Tuning a nanobody against a bacterial sugar transport protein

The surface this nanobody covers is mostly helical, with greasy side chains set among charged and polar ones. It belongs to subunit IIA of a bacterial PTS lactose/cellobiose transporter. All structures here are computed, and every effect described comes from a model's assessment of the predicted interface, with nothing measured at the bench.

The target sequence is: MFADEELVMELLVNAGQARSDAMEAIRCAGQKDWQGATQLMASSESACLQAHKIQTALISQDEGCGKIKVNLILIHAQDHLMNAILCQDLAREIISLRKELHA

The starting nanobody is: QVQLQESGGGLVQAGSSLRLACAATGSTSSINFMGWYRQAPGKQRGMVAIIDDDGRTYYADSVKGRFTISRDNAKNTVYLQMNSLKPEDTATYYCHAITLERRRGGFPPSHYWGQGTQVTVSS

Folding the sequences together gives this model.
């Protein structure tokens, strides 16, 4: 069976939001808006957690035995989630570096 | 560091209802999913129903319309209401919890299991 289309779109939207918020947090740090950077990273983490919950539900329904058929939109949503996680990790380091630079 | 305690299993006739309960203790605020899996002799353990911390529910096709999962957040307890029971529902039912760690995007998830409670449905 295919994954619930609404769940896959929700995964994609939340992963995109997580990445977008992390990137904007970096821009805030470049403007010395440390409170804005902190708030955007928290928003990014919340969206990312929501995306991970959807991924976990899909894995649970798949039961590790291929009950969920994979299509291109599911692969695309998964790619966005992985990119969001990497973006968050790098954003945390860049923000820390900018704080040291402007200290 | 989640402990799960199941209750409510037993022997019933086909067509009857049962309600399973699972109380969670320990780091319960970190639980993102709670739910039920079942395993009949000679079969793999399979998902029955799960509920996330926002209340969204997911069911196996074989139980949709007959089983209902719910959560009492004040008691950190999930319930599985099982209606219109069939002999095919006979299994050991295990409570299950998943925690997602916020660092590294919640990977890898942690899984916790209860001891299992027997549900037997006779014809």
């Amino acid at each position: 069976m295919f994954a619930d289309e609404e769940l896959v779109m929700e995964l994609l939207v939340n992963a995109g939001q997580a990445r977008s918020d992390a990137m904007e947090a970096i821009r805030c740090a470049g403007q010395k808006d440390w409170q804005g950077a902190t708030q955007l990273m928290a928003s990014s983490e919340s969206a990312c957690l929501q995306a991970h919950k959807i991924q976990t539900a899909l894995i649970s329904q798949d039961e590790g035995c291929g009950k969920i058929k994979v299509n291109l939109i599911l692969i695309h949503a998964q790619d966005h989630l992985m990119n969001a996680i990497l973006c968050q990790d790098l954003a945390r380091e860049i923000i820390s570096l900018r704080k040291e630079l402007h200290a | 560091q989640v402990q799960l305690q199941e209750s409510g299993g037993g022997l019933v006739q086909a067509g009857s209802s049962l309600r399973l309960a699972c109380a969670a203790t320990g780091s319960t605020s970190s639980i993102n999913f709670m739910g039920w899996y079942r395993q009949a002799p000679g079969k793999q353990r399979g998902m029955v129903a799960i509920i996330d911390d926002d209340g969204r529910t997911y069911y196996a096709d074989s139980v949709k319309g007959r089983f209902t999962i719910s959560r009492d957040n004040a008691k950190n307890t999930v319930y599985l209401q099982m209606n219109s029971l069939k002999p095919e529902d006979t299994a050991t039912y295990y409570c299950h919890a998943i925690t997602l760690e916020r660092r590294r995007g919640g990977f890898p998830p942690s899984h916790y299991w209860g001891q299992g409670t027997q549900v037997t449905v006779s014809s």

Residues are numbered sequentially along each chain, without an antibody numbering scheme. At the outset, the binder's Phe33 in CDR1 lies against target Lys53, Thr56 and Ala57. CDR2 brings charged side chains to target Lys53 and Glu10, while CDR3 lies around target His52. Each variant is made from the current lead, the best design so far, and compared with it.

What happens with glutamate in place of Pro109, in the binder's CDR3? Predicted affinity is far higher. Proline has no steady contact with the target, whereas glutamate hydrogen bonds to target Thr56. The binder's Phe107 leaves target Ile85, and its Arg102 gains packing there, plus hydrogen bonds to that residue's backbone and to Gln88. Removing a rigid proline may let the loop settle differently. This variant becomes the current lead.

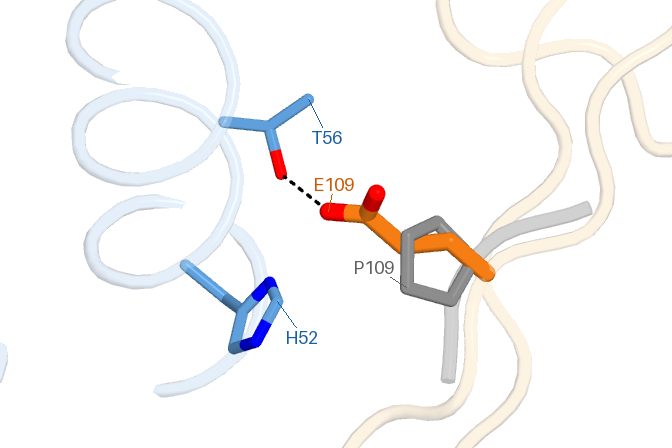
Glutamate in place of Pro109 near target His52 and Thr56, with the old side chain gray, the new one orange and target residues blue. Dashes in these pictures mark polar contacts in a single prediction; the text goes by what most predictions agree on, which may be fewer bonds.

What about histidine in place of Asp54 in CDR2, with serine in place of Glu109? Predicted affinity is lower. Histidine hydrogen bonds to target Lys53 but gives up aspartate's salt bridge to it and the bond to Gln50. The shorter serine loses target Thr56. Either mutation could be responsible, and neither is kept.

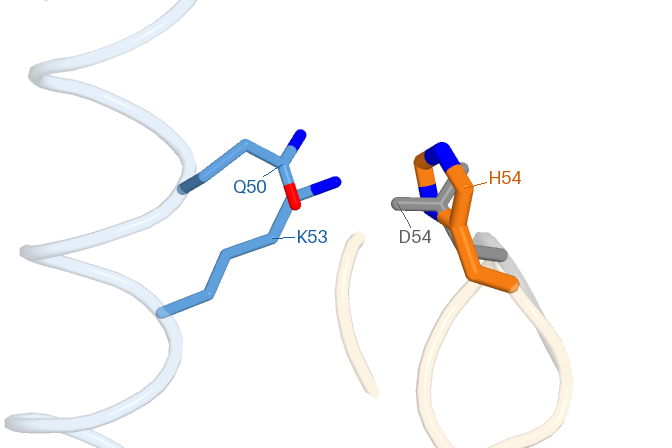
Histidine in place of Asp54, with target Gln50 and Lys53.

How does the binder fare with tyrosine in place of Phe33 and leucine in place of Gly105 in CDR3? Predicted affinity is far lower, and the model cannot place the binder with confidence. In the current lead, Phe33 fits against target Lys53, Thr56 and Ala57, and the backbone of Gly105 bonds to target Asp89. Added bulk at either spot might disturb the fit.

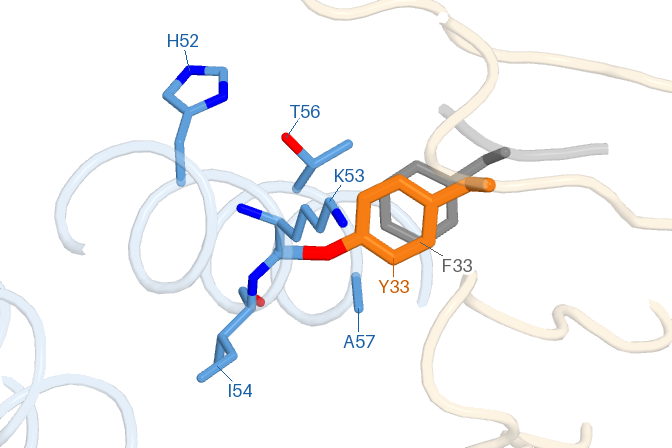
Tyrosine in place of Phe33, with target His52, Lys53, Ile54, Thr56 and Ala57.

What does asparagine in place of Tyr58 in CDR2 do? It lowers predicted affinity. The tyrosine rests on target Ala57, while asparagine touches and hydrogen bonds to target Gln61. Although the binder's Ile50 moves onto Ala57, its Arg102 loses packing on target Ile85. The new polar contact seems a poor trade for the ring, so Tyr58 stays.

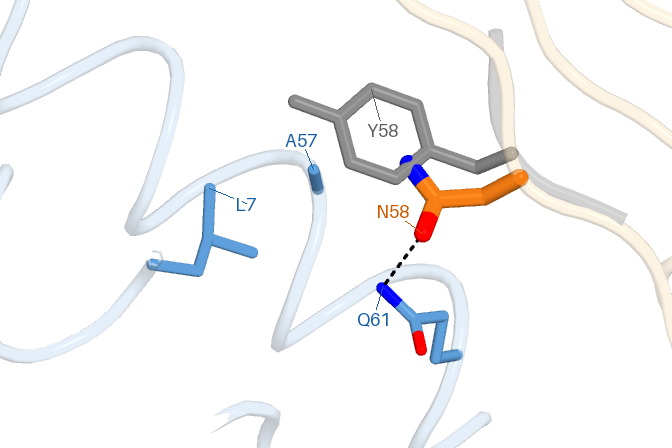
Asparagine in place of Tyr58, with target Leu7, Ala57 and Gln61.

Does lysine in place of Arg103 in CDR3 make a difference? Predicted affinity is essentially unchanged. Both side chains are positive and only graze target Asp89, so there is probably little to gain or lose. The current lead keeps its arginine.

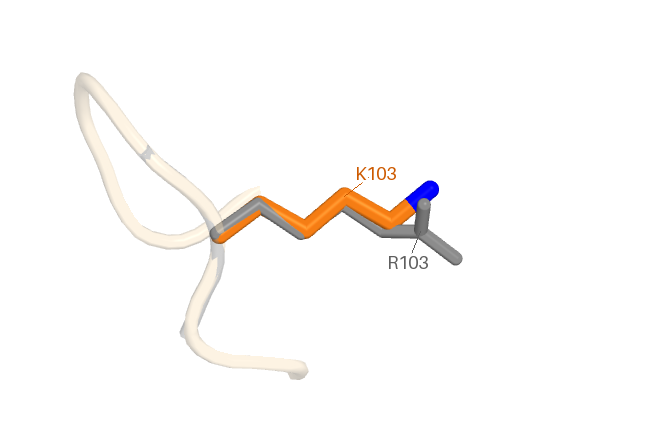
Lysine in place of Arg103, with no target residue close enough to draw.

What follows from leucine in place of Phe107 and tyrosine in place of Glu109, both in CDR3? The pair gives far lower predicted affinity and no reliable binding position. It removes both the ring that covers target Cys48, Leu49 and His52 and the carboxylate that bonds to Thr56. Either loss might matter, and both mutations are dropped.

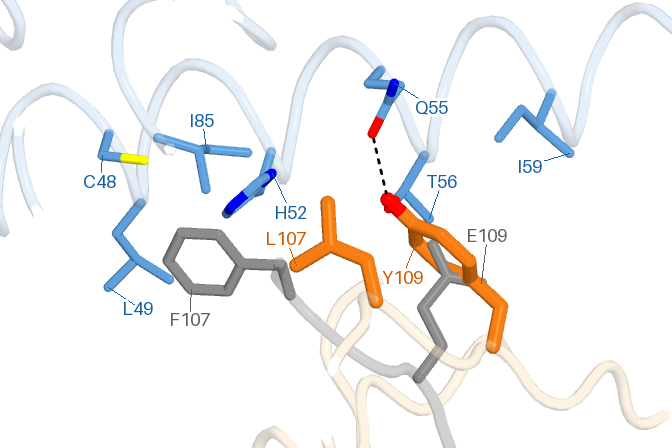
Leucine in place of Phe107 and tyrosine in place of Glu109, with target residues including Cys48, Leu49, His52 and Thr56.

And valine in place of Ile98 with serine in place of Arg102, also in CDR3? Predicted affinity is far lower. Valine loses isoleucine's contact with target Thr56. Arginine packs against and hydrogen bonds to target Ile85 and Gln88 and forms a salt bridge with Asp89, while serine merely brushes Glu45. The arginine looks like the larger loss, though the pairing prevents a firm conclusion.

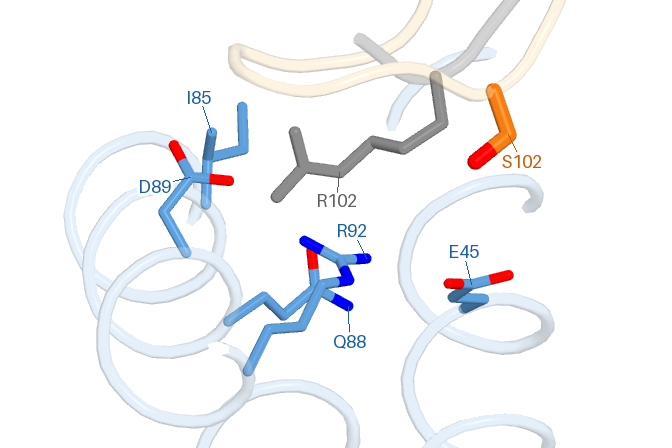
Serine in place of Arg102, with target Glu45, Ile85, Gln88, Asp89 and Arg92.

What comes of tyrosine in place of Asp54? This single mutation leaves predicted affinity far lower. Tyrosine keeps a hydrogen bond to target Gln50 and packs against it, but the salt bridge to Lys53 is gone. The binder's Asp52 and Arg102 also lose packing. Since histidine forfeits the same bridge, negative charge appears to be what suits this position.

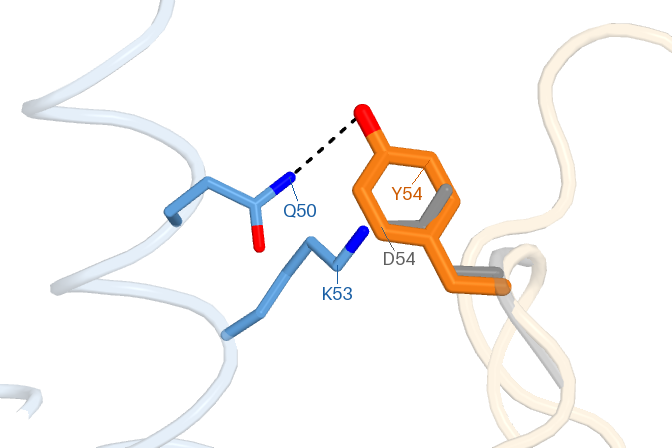
Tyrosine in place of Asp54, with target Gln50 and Lys53.

How about alanine in place of Arg56 in CDR2, with lysine in place of Arg104 in CDR3? The result is lower predicted affinity. Alanine loses arginine's packing on target Leu7 and its salt bridge to Glu10. Lysine lies against target Asp89, without the bridge that Arg104 makes to Glu93. This variant cannot separate the two effects, and it is set aside.

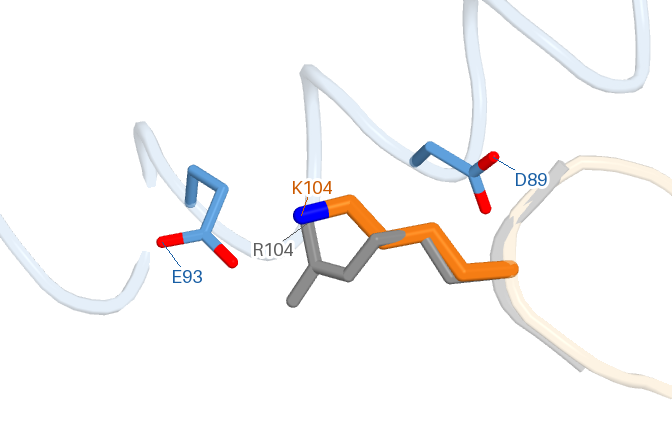
Lysine in place of Arg104, with target Asp89 and Glu93.

What if the binder has alanine in place of Arg104 and tryptophan in place of Phe107? Predicted affinity is higher. Alanine gives up the bridge to target Glu93, which is evidently dispensable in this combination. Tryptophan keeps phenylalanine's contacts with target Cys48, Leu49 and His52 and extends to Glu45 and Ile85. The broader ring is a plausible source of the gain, though it is not tested alone. Both mutations enter the current lead.

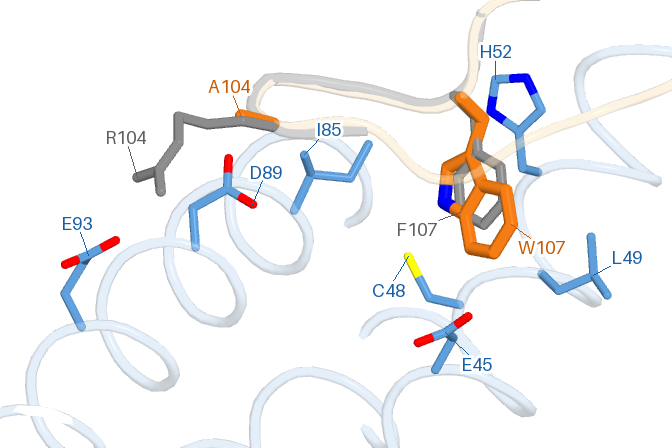
Tryptophan in place of Phe107 and alanine in place of Arg104, with target Glu45, Cys48, Leu49, His52, Ile85, Asp89 and Glu93.

What is the effect of methionine in place of Leu100 in CDR3, with proline in place of Ala104? Together they raise predicted affinity. Leucine touches target Leu49, whereas the flexible methionine lies along His52, Lys53 and Thr56. The binder's Glu109 also gains a hydrogen bond to His52. Proline, like alanine, hardly meets target Asp89, so any contribution may come through loop shape. Both are carried forward.

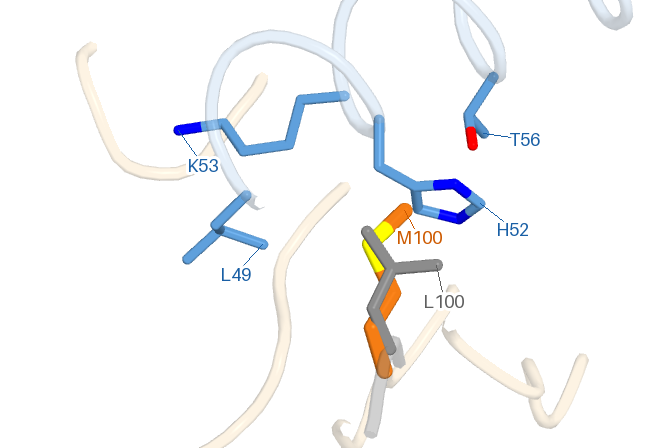
Methionine in place of Leu100, with target Leu49, His52, Lys53 and Thr56.

Where does glycine in place of Arg56 leave the design? With lower predicted affinity. Glycine has no side chain to rest on target Leu7 or pair with Glu10. This agrees with the earlier alanine variant and suggests that arginine's reach and charge are useful here, so it stays.

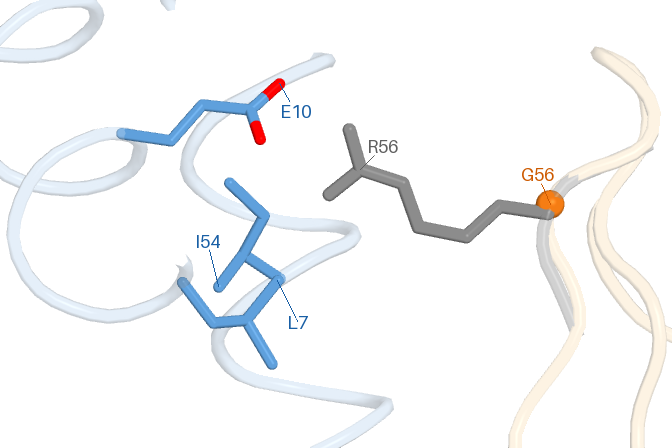
Glycine in place of Arg56, with target Leu7, Glu10 and Ile54.

What about tyrosine in place of Phe33, now with phenylalanine in place of Gly106 in CDR3? Predicted affinity is far lower, with no trustworthy model of the complex. Gly106 has only a glancing contact with target Ile85, but a ring there could crowd the loop. The extra hydroxyl at position 33 could equally be at fault.

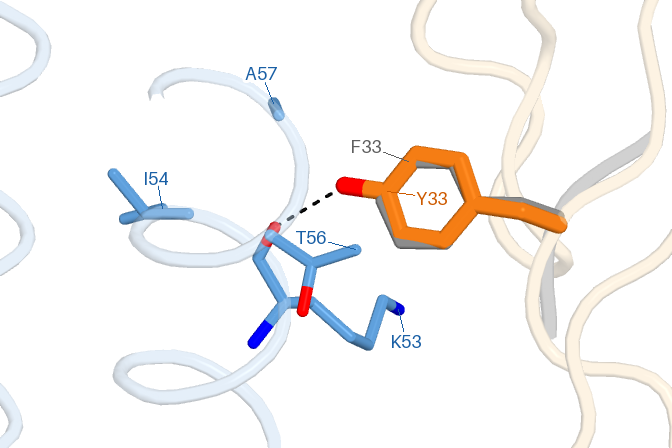
Tyrosine in place of Phe33, with target Lys53, Ile54, Thr56 and Ala57.

How do aspartate in place of Tyr58 and asparagine in place of Arg103 perform? Predicted affinity ends up far lower. Aspartate trades target Ala57 for Gln61, as asparagine does at this position, and the binder's framework Met47 loses its packing on target Ser60. Position 103 still only skims target Asp89. Losing the ring probably contributes, but the contacts do not explain the size of the drop.

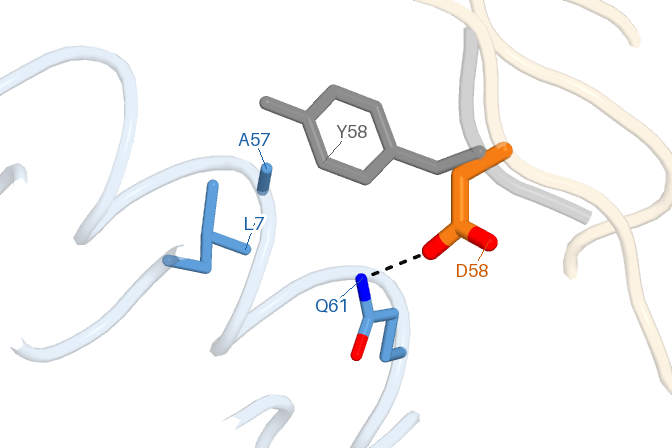
Aspartate in place of Tyr58, with target Leu7, Ala57 and Gln61.

What happens with glycine in place of Ile50 in CDR2 and phenylalanine in place of Arg102? Predicted affinity is far lower, and the binder's placement becomes uncertain. Ile50 scarcely touches target Ala57 and Ser60, though it may support neighboring binder residues. Phenylalanine cannot supply arginine's salt bridge to target Asp89 or its side-chain hydrogen bonds. Both mutations are discarded.

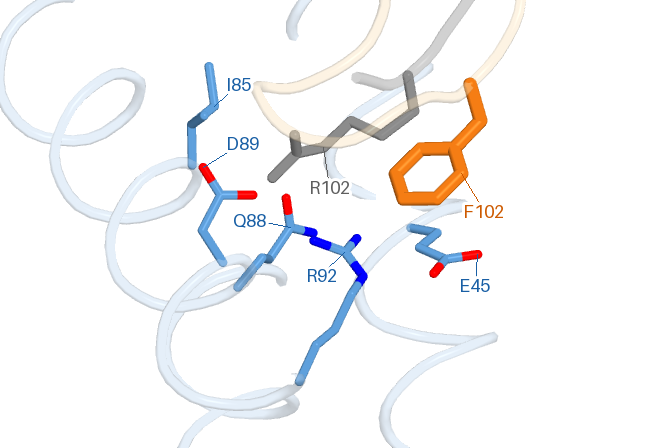
Phenylalanine in place of Arg102, with target Glu45, Ile85, Gln88, Asp89 and Arg92.

And tryptophan in place of Phe33 with valine in place of Gly105? The variant has far lower predicted affinity, and no dependable arrangement emerges. A larger ring may not fit against target Lys53, Thr56 and Ala57, or valine may distort the backbone that bonds to Asp89. Because Phe33 is only ever changed alongside a glycine, the cause remains open.

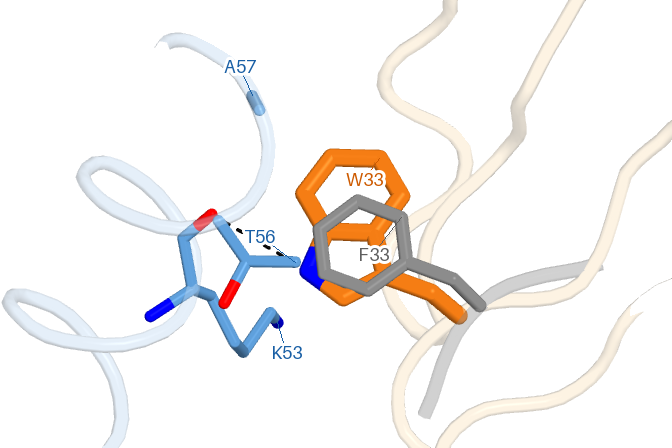
Tryptophan in place of Phe33, with target Lys53, Thr56 and Ala57.

The best design overall carries Met100, Pro104, Trp107 and Glu109, all in CDR3. Its interface is confidently modelled, and its predicted affinity is far higher than that of the starting nanobody.

Its sequence is: QVQLQESGGGLVQAGSSLRLACAATGSTSSINFMGWYRQAPGKQRGMVAIIDDDGRTYYADSVKGRFTISRDNAKNTVYLQMNSLKPEDTATYYCHAITMERRPGGWPESHYWGQGTQVTVSS

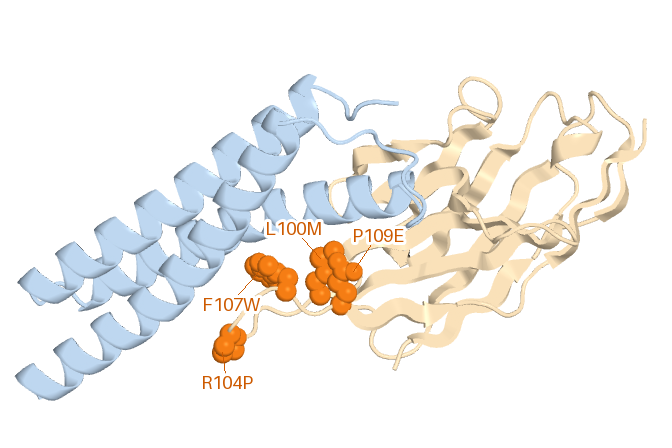
The final complex, with the target pale blue, the binder pale orange and side chains that differ from the start as orange spheres.

For this target, the predictions favor close packing along the helix around its His52 and Thr56. That means a broad aromatic at binder position 107, methionine at 100, phenylalanine at 33 and tyrosine at 58, with glutamate at 109 supplying hydrogen bonds. They also favor matched charges: aspartate at binder position 54 for target Lys53, arginine at 56 for Glu10, and arginine at 102 for Asp89 and its neighbors. Position 103 accepts lysine, and 104 can do without a charge.

The predictions argue against removing the charge at binder positions 54 or 56, or putting a small polar side chain at 58. Replacing Arg102 and enlarging Phe33, Gly105 or Gly106 also look unwise, although that evidence comes only from paired mutations.